# Reading mutations in a nanobody against a HEAT repeat protein

The starting design is a 123-residue nanobody, modelled against a mostly helical surface of a HEAT repeat domain-containing protein from Micromonosporaceae. All structures and binding outcomes here are computed, and none comes from an assay.

Target: MLRNAQGDYARSLKLMRDKDPQLSEDGFHLLTLIAADHIDELIQEYRRDGPHRYWLLELIAGAGSPRAFDVLAEALDHEEESYRSRAEGGLRALDTKEARRLLFERGRRTR

Starting nanobody: QVKLEESGGGSVQAGGSLRLSCAASGHVFIGADMGWFRQVPGKEREGVARISRIGGVTWYADSVRDRFTISQDNAKNTVYLQMNSLKLEDTAIYYCTLLYFPPWEPGKEYEVWGQGTQVTVSS

Predicted complex (target, then binder):
């Protein structure tokens, strides 16, 4: 089924977008397994602002890649709470100096 | 379709601990987030903690960070909230929630709430 990195990503992304709920969830699950290796592609799809954007943010936040910092930082200001909390969780999980500084500065603003 | 059942609420003295459980029945989607909100009567609900079903990425409100821990047992479709070092201001009705954006129905969101469980912290 999944045979190489680029073929696995494209196939899994297409599957996630399927109208069949089972196939869609299968695609999402497969993407979680390879998200770090395809973080740039996931960010590109997220920035297209399509109907699957929340799922893409969840994959990005869960990937553990420092390359996700800018997208996660942007999502801290998202209009929906679900996006904001997911972004914060992703930034804390990264635990880079950059992520820690951002979260510290935002905590001062809310005081 | 999905039903949430909270348990573990009750009364405890300040500084004590409680563990809330929320069991989901019905079909729980693989990409759903589960979490907890709380509400003091007469005030707005506030988010407490959330966990992604896949990946286990957590989020906490600042007021409970480092005192509360959310966890999950996906085989039982259950999430837990371990509440330590409880304070009077933690007194509230705690609601389990499930949030899901079905990818086969773009633009839709699915939000389920439990009936709530009372947590009362006394001095």
């Amino acid at each position: 089924m999944l045979r190489n990195a680029q073929g696995d990503y494209a196939r899994s992304l297409k599957l996630m977008r399927d109208k069949d709920p089972q196939l869609s969830e299968d695609g999402f699950h497969l993407l979680t397994l390879i998200a770090a290796d395809h973080i740039d592609e996931l960010i590109q799809e997220y920035r297209r602002d399509g109907p699957h954007r929340y799922w893409l943010l969840e994959l990005i936040a869960g990937a553990g890649s420092p390359r996700a910092f800018d997208v996660l930082a942007e999502a801290l200001d998202h209009e929906e709470e679900s996006y904001r909390s997911r972004a914060e969780g992703g930034l804390r999980a990264l635990d880079t100096k950059e992520a820690r500084r951002l979260l510290f500065e935002r905590g001062r603003r809310t005081r | 379709q999905v039903k949430l059942e909270e348990s573990g609420g009750g009364s405890v003295q300040a500084g004590g601990s409680l563990r809330l459980s929320c069991a989901a029945s019905g079909h729980v989607f693989i990409g759903a987030d589960m979490g907890w909100f709380r509400q003091v009567p007469g005030k707005e609900r506030e988010g407490v903690a959330r966990i992604s079903r896949i990946g286990g990425v957590t989020w906490y409100a600042d007021s409970v960070r480092d005192r509360f821990t959310i966890s999950q047992d996906n085989a039982k479709n259950t999430v837990y909230l371990q509440m330590n070092s409880l304070k009077l201001e933690d007194t509230a009705i705690y609601y389990c929630t499930l949030l899901y954006f079905p990818p086969w129905e773009p633009g839709k969101e699915y939000e389920v709430w439990g009936q709530g469980t009372q947590v009362t912290v006394s001095s």

Numbering runs sequentially along each chain, without an antibody scheme. Of the nanobody's three binding loops, CDR1 reaches target Glu25, His29, Tyr54 and Arg86. CDR2 lies along target Phe28 to Thr32 and Ser85 to Gly89, while CDR3 covers target Pro21 and the region around Trp55. The framework adds a salt bridge to target Glu88. Mutations are always in the nanobody, each mutant being built from and compared with the best design so far.

## Valine 57 to leucine

Val57 in CDR2 rests against target Gly89, and its backbone hydrogen-bonds to target Arg86. Does leucine do anything to binding at all?

Prediction: Yes, it strengthens it, and the mutation is kept. Leucine retains both contacts and adds packing against target Ala61, Arg86 and Gly90. Its longer side chain probably fills room left by the small alanine and glycines.

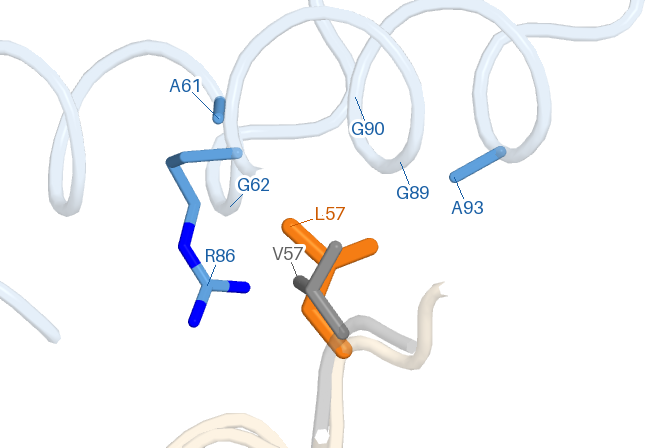
Valine 57 to leucine near target Ala61, Arg86, Gly89 and Gly90, with the old side chain gray, the new one orange and target residues blue. Dashes in these pictures mark polar contacts in a single prediction; the text goes by what most predictions agree on, which may be fewer bonds.

## Serine 52 to alanine

Ser52 in CDR2 only grazes target Glu58 and Arg86. Should alanine be considered a gain-of-binding variant?

Prediction: No, it loses binding and is set aside. Alanine grazes the same pair, while nanobody Tyr100 loses its packing against target Trp55. The local contacts don't explain the decline.

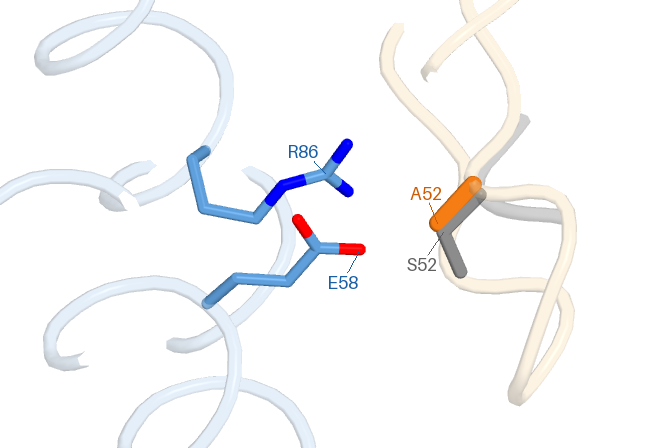
Serine 52 to alanine beside target Glu58 and Arg86.

## Proline 102 to serine

Pro102 in CDR3 lightly brushes target Trp55. How would you describe the impact of serine on binding?

Prediction: Strongly negative, most likely, so proline stays. The mutant has no reliable placement on the target. Proline restricts the backbone and may hold the loop in shape for its neighbours.

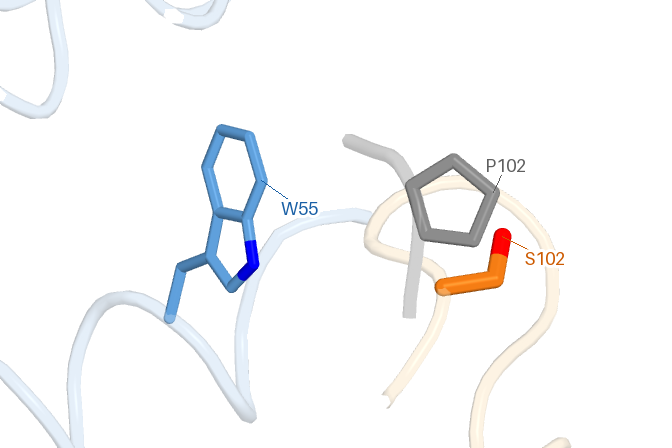
Proline 102 to serine near target Trp55.

## Serine 52 to alanine, leucine 99 to isoleucine, glutamate 105 to asparagine

Ser52 grazes target Glu58 and Arg86. In CDR3, Leu99 skims target Ser82 and Glu105 has no lasting contact. Do these mutations do anything to binding?

Prediction: Yes, they strengthen it, and all three are carried forward. Their own contacts are unchanged. Nanobody His27 gains a hydrogen bond to target Glu25, and nanobody Pro103 settles against target Pro21 and Ser24, though CDR3 gives up some other contacts. The effect seems indirect and cannot be credited to one mutation, especially as Ala52 fares worse alone.

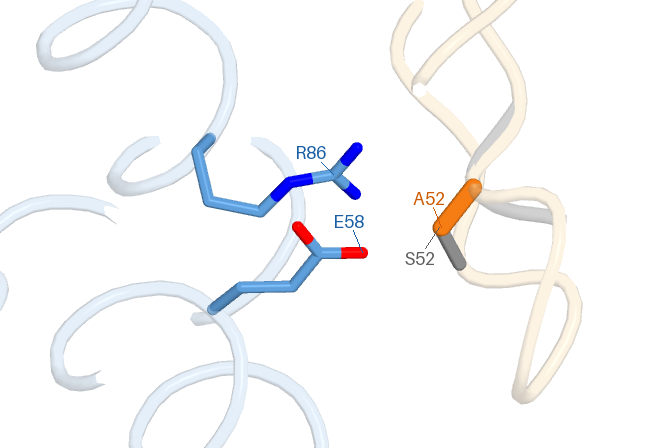
Serine 52 to alanine, one of the three mutations, beside target Glu58 and Arg86.

## Leucine 57 to valine

Leu57 lies against target Ala61, Arg86, Gly89 and Gly90. Should valine, in this new background, be considered a gain-of-binding variant?

Prediction: No, it loses binding, so leucine stays. Valine keeps target Arg86 and Gly89 but misses Ala61 and Gly90. Contacts gained elsewhere don't compensate, again suggesting that leucine's reach matters.

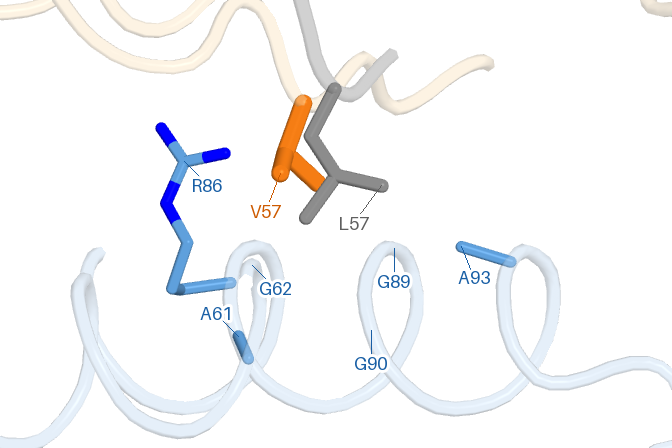
Leucine 57 to valine near target Ala61, Arg86, Gly89 and Gly90.

## Aspartate 33 to leucine

Asp33 in CDR1 forms a salt bridge with target Arg86 and a hydrogen bond with target Tyr54, but sits near the like-charged target Glu58. How would you describe leucine's impact?

Prediction: Strongly negative, most likely, and aspartate stays. No dependable complex emerges. Leucine can make neither polar interaction, which probably outweighs any relief from repulsion.

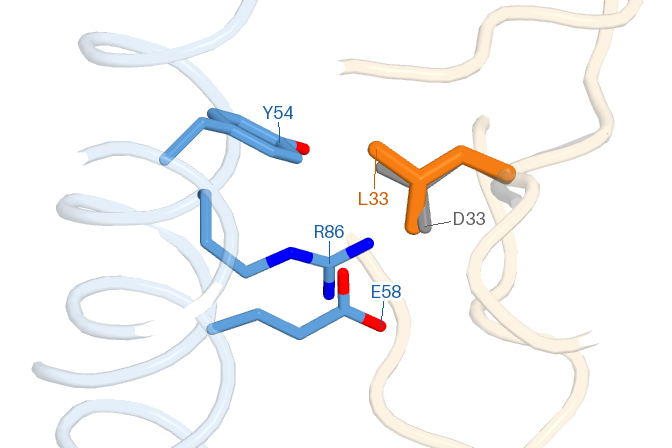
Aspartate 33 to leucine, overlaid on the earlier design's pose, with target Tyr54, Glu58 and Arg86.

## Phenylalanine 29 to asparagine, arginine 50 to histidine, leucine 57 to tyrosine

Phe29 in CDR1 brushes target Glu25, Arg50 in CDR2 skims target Glu81 and Ser85, and Leu57 fills the space by target Ala61 and Gly90. Does this combination do anything to binding?

Prediction: Yes, it weakens it greatly, and is dropped. The mutant's position becomes uncertain. Tyrosine may be too bulky at 57, but the three effects cannot be separated.

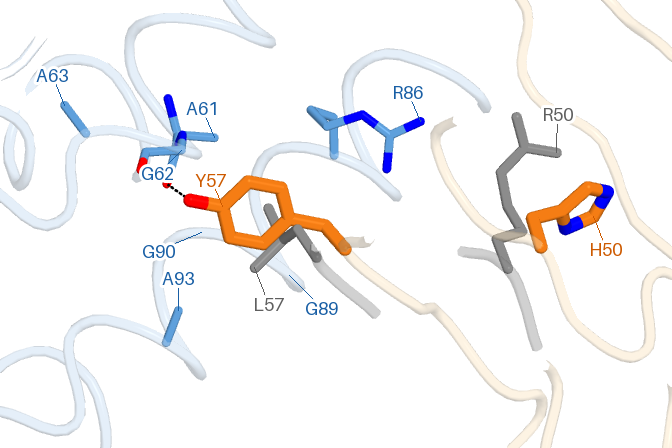
Leucine 57 to tyrosine and arginine 50 to histidine, with target Ala61, Arg86, Gly89 and Gly90.

## Arginine 50 to tyrosine

Arg50 makes only light contact with target Glu81 and Ser85. Should tyrosine be considered a gain-of-binding variant?

Prediction: No, it loses a great deal of binding, so arginine stays. No convincing binding arrangement is found. A flexible, positive side chain may suit this polar patch better than a rigid ring.

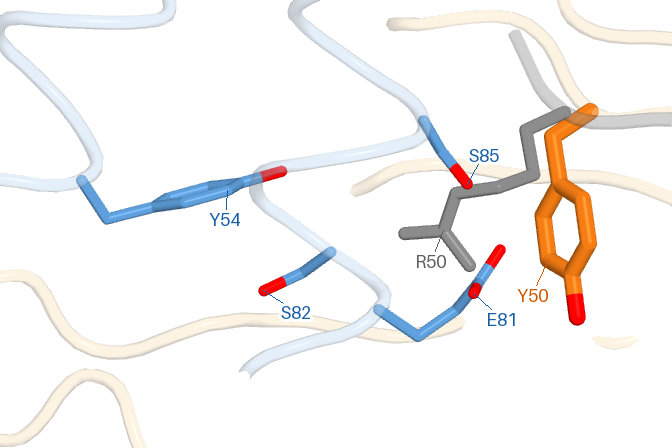
Arginine 50 to tyrosine near target Tyr54, Glu81, Ser82 and Ser85.

## Isoleucine 54 to alanine, threonine 58 to arginine, proline 106 to aspartate

In CDR2, Ile54 leans on target Phe28 and Thr58 grazes target Gly89. Pro106 in CDR3 rests on target Pro51 and His52. How would you describe their combined impact?

Prediction: Strongly negative, most likely, and none is kept. The mutant cannot be placed with confidence. Losing nonpolar packing in two loops could explain this, though no single cause is isolated.

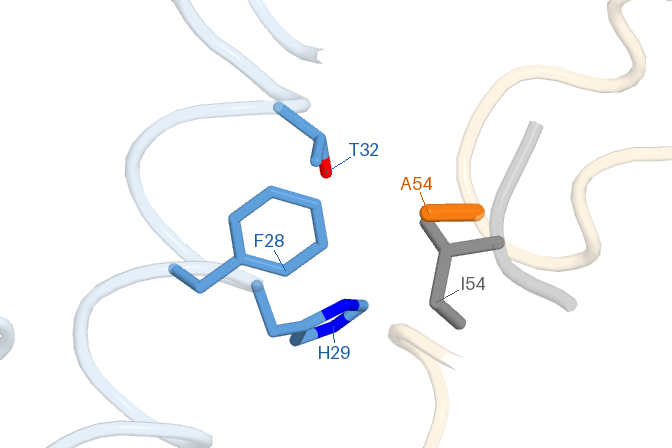
Isoleucine 54 to alanine, one of the three mutations, near target Phe28, His29 and Thr32.

## Alanine 52 to aspartate

Ala52 sits at the edge of contact with target Glu58 and Arg86. Does aspartate do anything to binding?

Prediction: Yes, it weakens it sharply, so alanine stays. The modelled complex becomes unreliable. Although aspartate might pair with target Arg86, it probably crowds another negative charge near target Glu58 and nanobody Asp33.

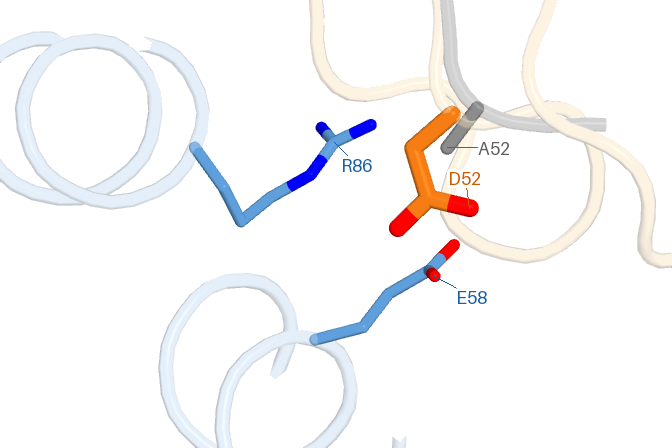
Alanine 52 to aspartate, overlaid on the earlier design's pose, with target Glu58 and Arg86.

## Proline 106 to aspartate

Pro106 lies against target Pro51 and His52. Should aspartate on its own be considered a gain-of-binding variant?

Prediction: No, it loses much binding and is discarded. Aspartate finds no stable partner. The backbone hydrogen bond from nanobody Gly107 to target Pro51 disappears, as does nanobody Pro103's packing against target Pro21. Proline probably both packs and positions the loop.

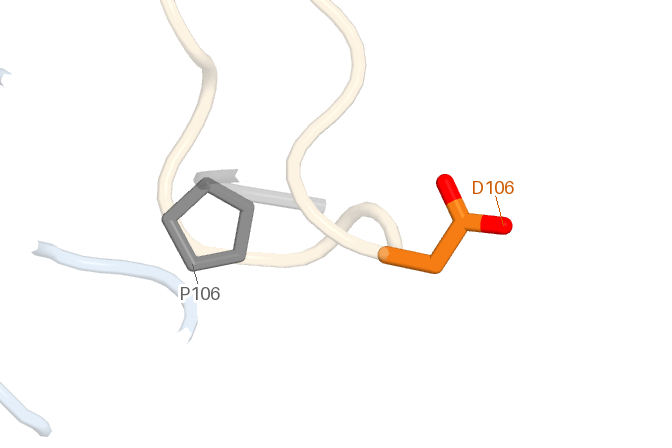
Proline 106 to aspartate, with the old binder overlaid on the new pose and no target residue close enough to draw.

## Phenylalanine 101 to tyrosine

Phe101 in CDR3 nestles against target Tyr54 and Trp55, with a backbone hydrogen bond to the latter. How would you describe tyrosine's impact?

Prediction: Negative, most likely, so phenylalanine stays. Tyrosine touches target Tyr54 and Ser82 but loses both links to Trp55. Nanobody Pro103 and Gly107 also lose contacts, while Trp104 gains some. Accommodating the hydroxyl may displace the loop.

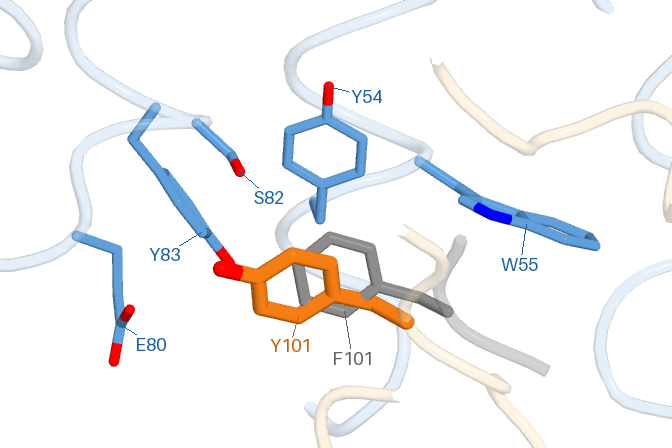
Phenylalanine 101 to tyrosine among target Tyr54, Trp55, Glu80, Ser82 and Tyr83.

## Proline 106 to serine

Pro106 still rests on target Pro51 and His52. Does a small, uncharged serine do anything to binding?

Prediction: Yes, it weakens it, though less than aspartate, and proline stays. Serine only brushes target Pro51, and the same nanobody Pro103 and Gly107 contacts vanish. This suggests the ring itself matters, with negative charge perhaps an added cost.

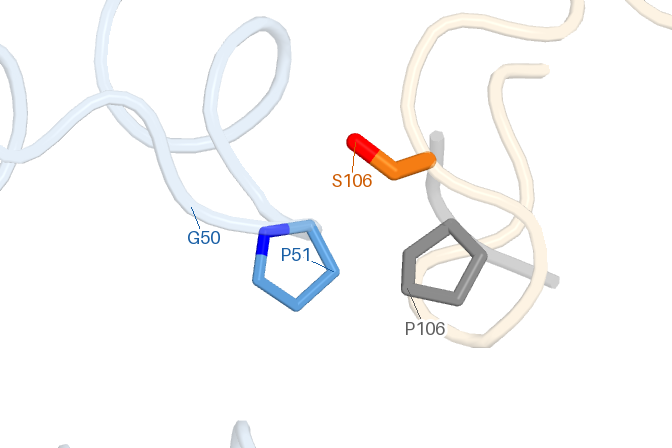
Proline 106 to serine near target Gly50 and Pro51, with the old binder overlaid on the new pose.

## Histidine 27 to tyrosine, arginine 50 to asparagine, isoleucine 54 to tryptophan

His27 in CDR1 hydrogen-bonds to target Glu25, Arg50 skims target Glu81 and Ser85, and Ile54 meets target Phe28. Should this mutant be considered a gain-of-binding variant?

Prediction: No, it loses binding heavily and is dropped. It has no trustworthy fit to the target. Losing Arg50 or crowding the helix with tryptophan could contribute, but the blame cannot be divided.

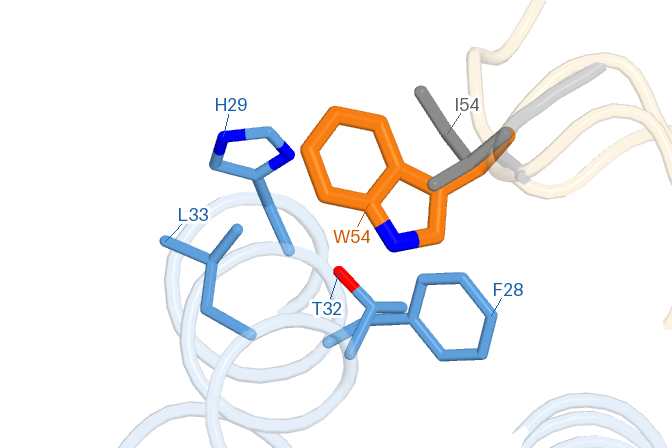
Isoleucine 54 to tryptophan, one of the three mutations, overlaid on the earlier design's pose, with target Phe28, His29, Thr32 and Leu33.

## Aspartate 33 to lysine, proline 102 to histidine, glycine 107 to leucine

Asp33 pairs with target Arg86 and Tyr54, Pro102 brushes target Trp55, and Gly107 in CDR3 shares a backbone hydrogen bond with target Pro51. How would you describe the combined impact?

Prediction: Strongly negative, most likely, and none is kept. No credible complex results. Lysine may repel target Arg86, and the other mutations may distort CDR3, but their shares are unknown.

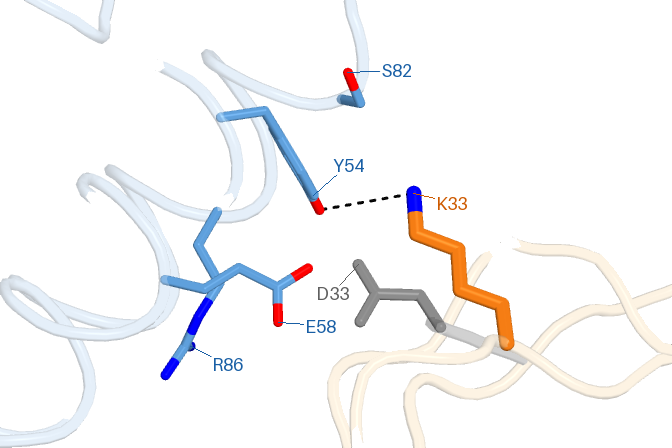
Aspartate 33 to lysine, one of the three mutations, near target Tyr54, Glu58, Ser82 and Arg86.

## Glycine 31 to alanine

Gly31 in CDR1 has only marginal contact with target Glu58. Does alanine do anything to binding?

Prediction: Yes, it strengthens it, and is kept. Alanine meets target Trp55, as nanobody Pro106 now does too, and nanobody Phe101 regains target Ser82. The hydrogen bonds from nanobody Asp33 to target Tyr54 and from nanobody Leu57 to target Arg86 are lost. The added methyl probably fills a gap beside the tryptophan ring.

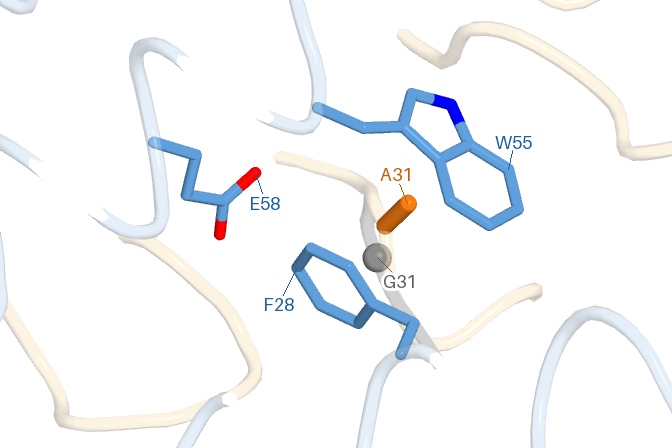
Glycine 31 to alanine near target Phe28, Trp55 and Glu58.

## The resulting design

That mutant is the best overall, with a confidently modelled interface and far better predicted binding than the start. It carries Ala31, Ala52, Leu57, Ile99 and Asn105.

Final nanobody: QVKLEESGGGSVQAGGSLRLSCAASGHVFIAADMGWFRQVPGKEREGVARIARIGGLTWYADSVRDRFTISQDNAKNTVYLQMNSLKLEDTAIYYCTLIYFPPWNPGKEYEVWGQGTQVTVSS

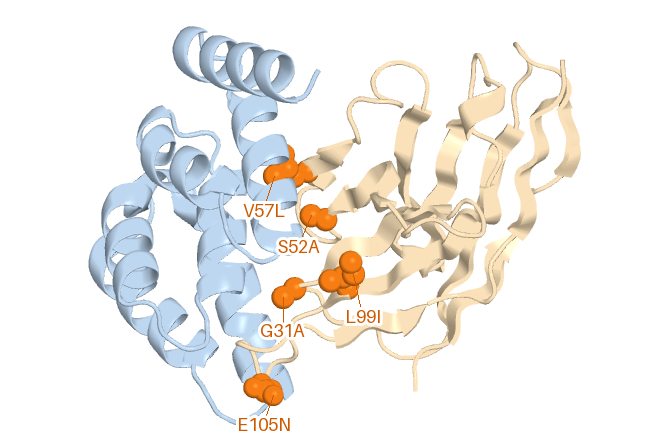
The whole final complex, with the target pale blue, the nanobody pale orange and side chains that differ from the start as orange spheres.

## What this target wants

The predictions favor close nonpolar packing around target Trp55 and its neighbours, supplied by nanobody Ala31, Phe101, Pro103 and Pro106. Over target Ala61, Gly89 and Gly90, they prefer leucine to valine at nanobody position 57.

Among polar contacts, they favor nanobody Asp33 opposite target Arg86, and nanobody Arg50, which finally hydrogen-bonds to target Ser82 and Ser85. Nanobody His27 and Ile30 engage target Glu25, and nanobody Trp59 and Arg65 engage target Glu88, though none of these is tested alone.

On the nanobody, the predictions argue against replacing Pro102 or Pro106, removing the charge at 33, or introducing aspartate at 52 or tyrosine at 50 or 101. They also counsel against dismissing light contacts: Arg50, Ala52 and Pro102 hardly touch the target when mutated, yet a single substitution at each sharply lowers predicted binding.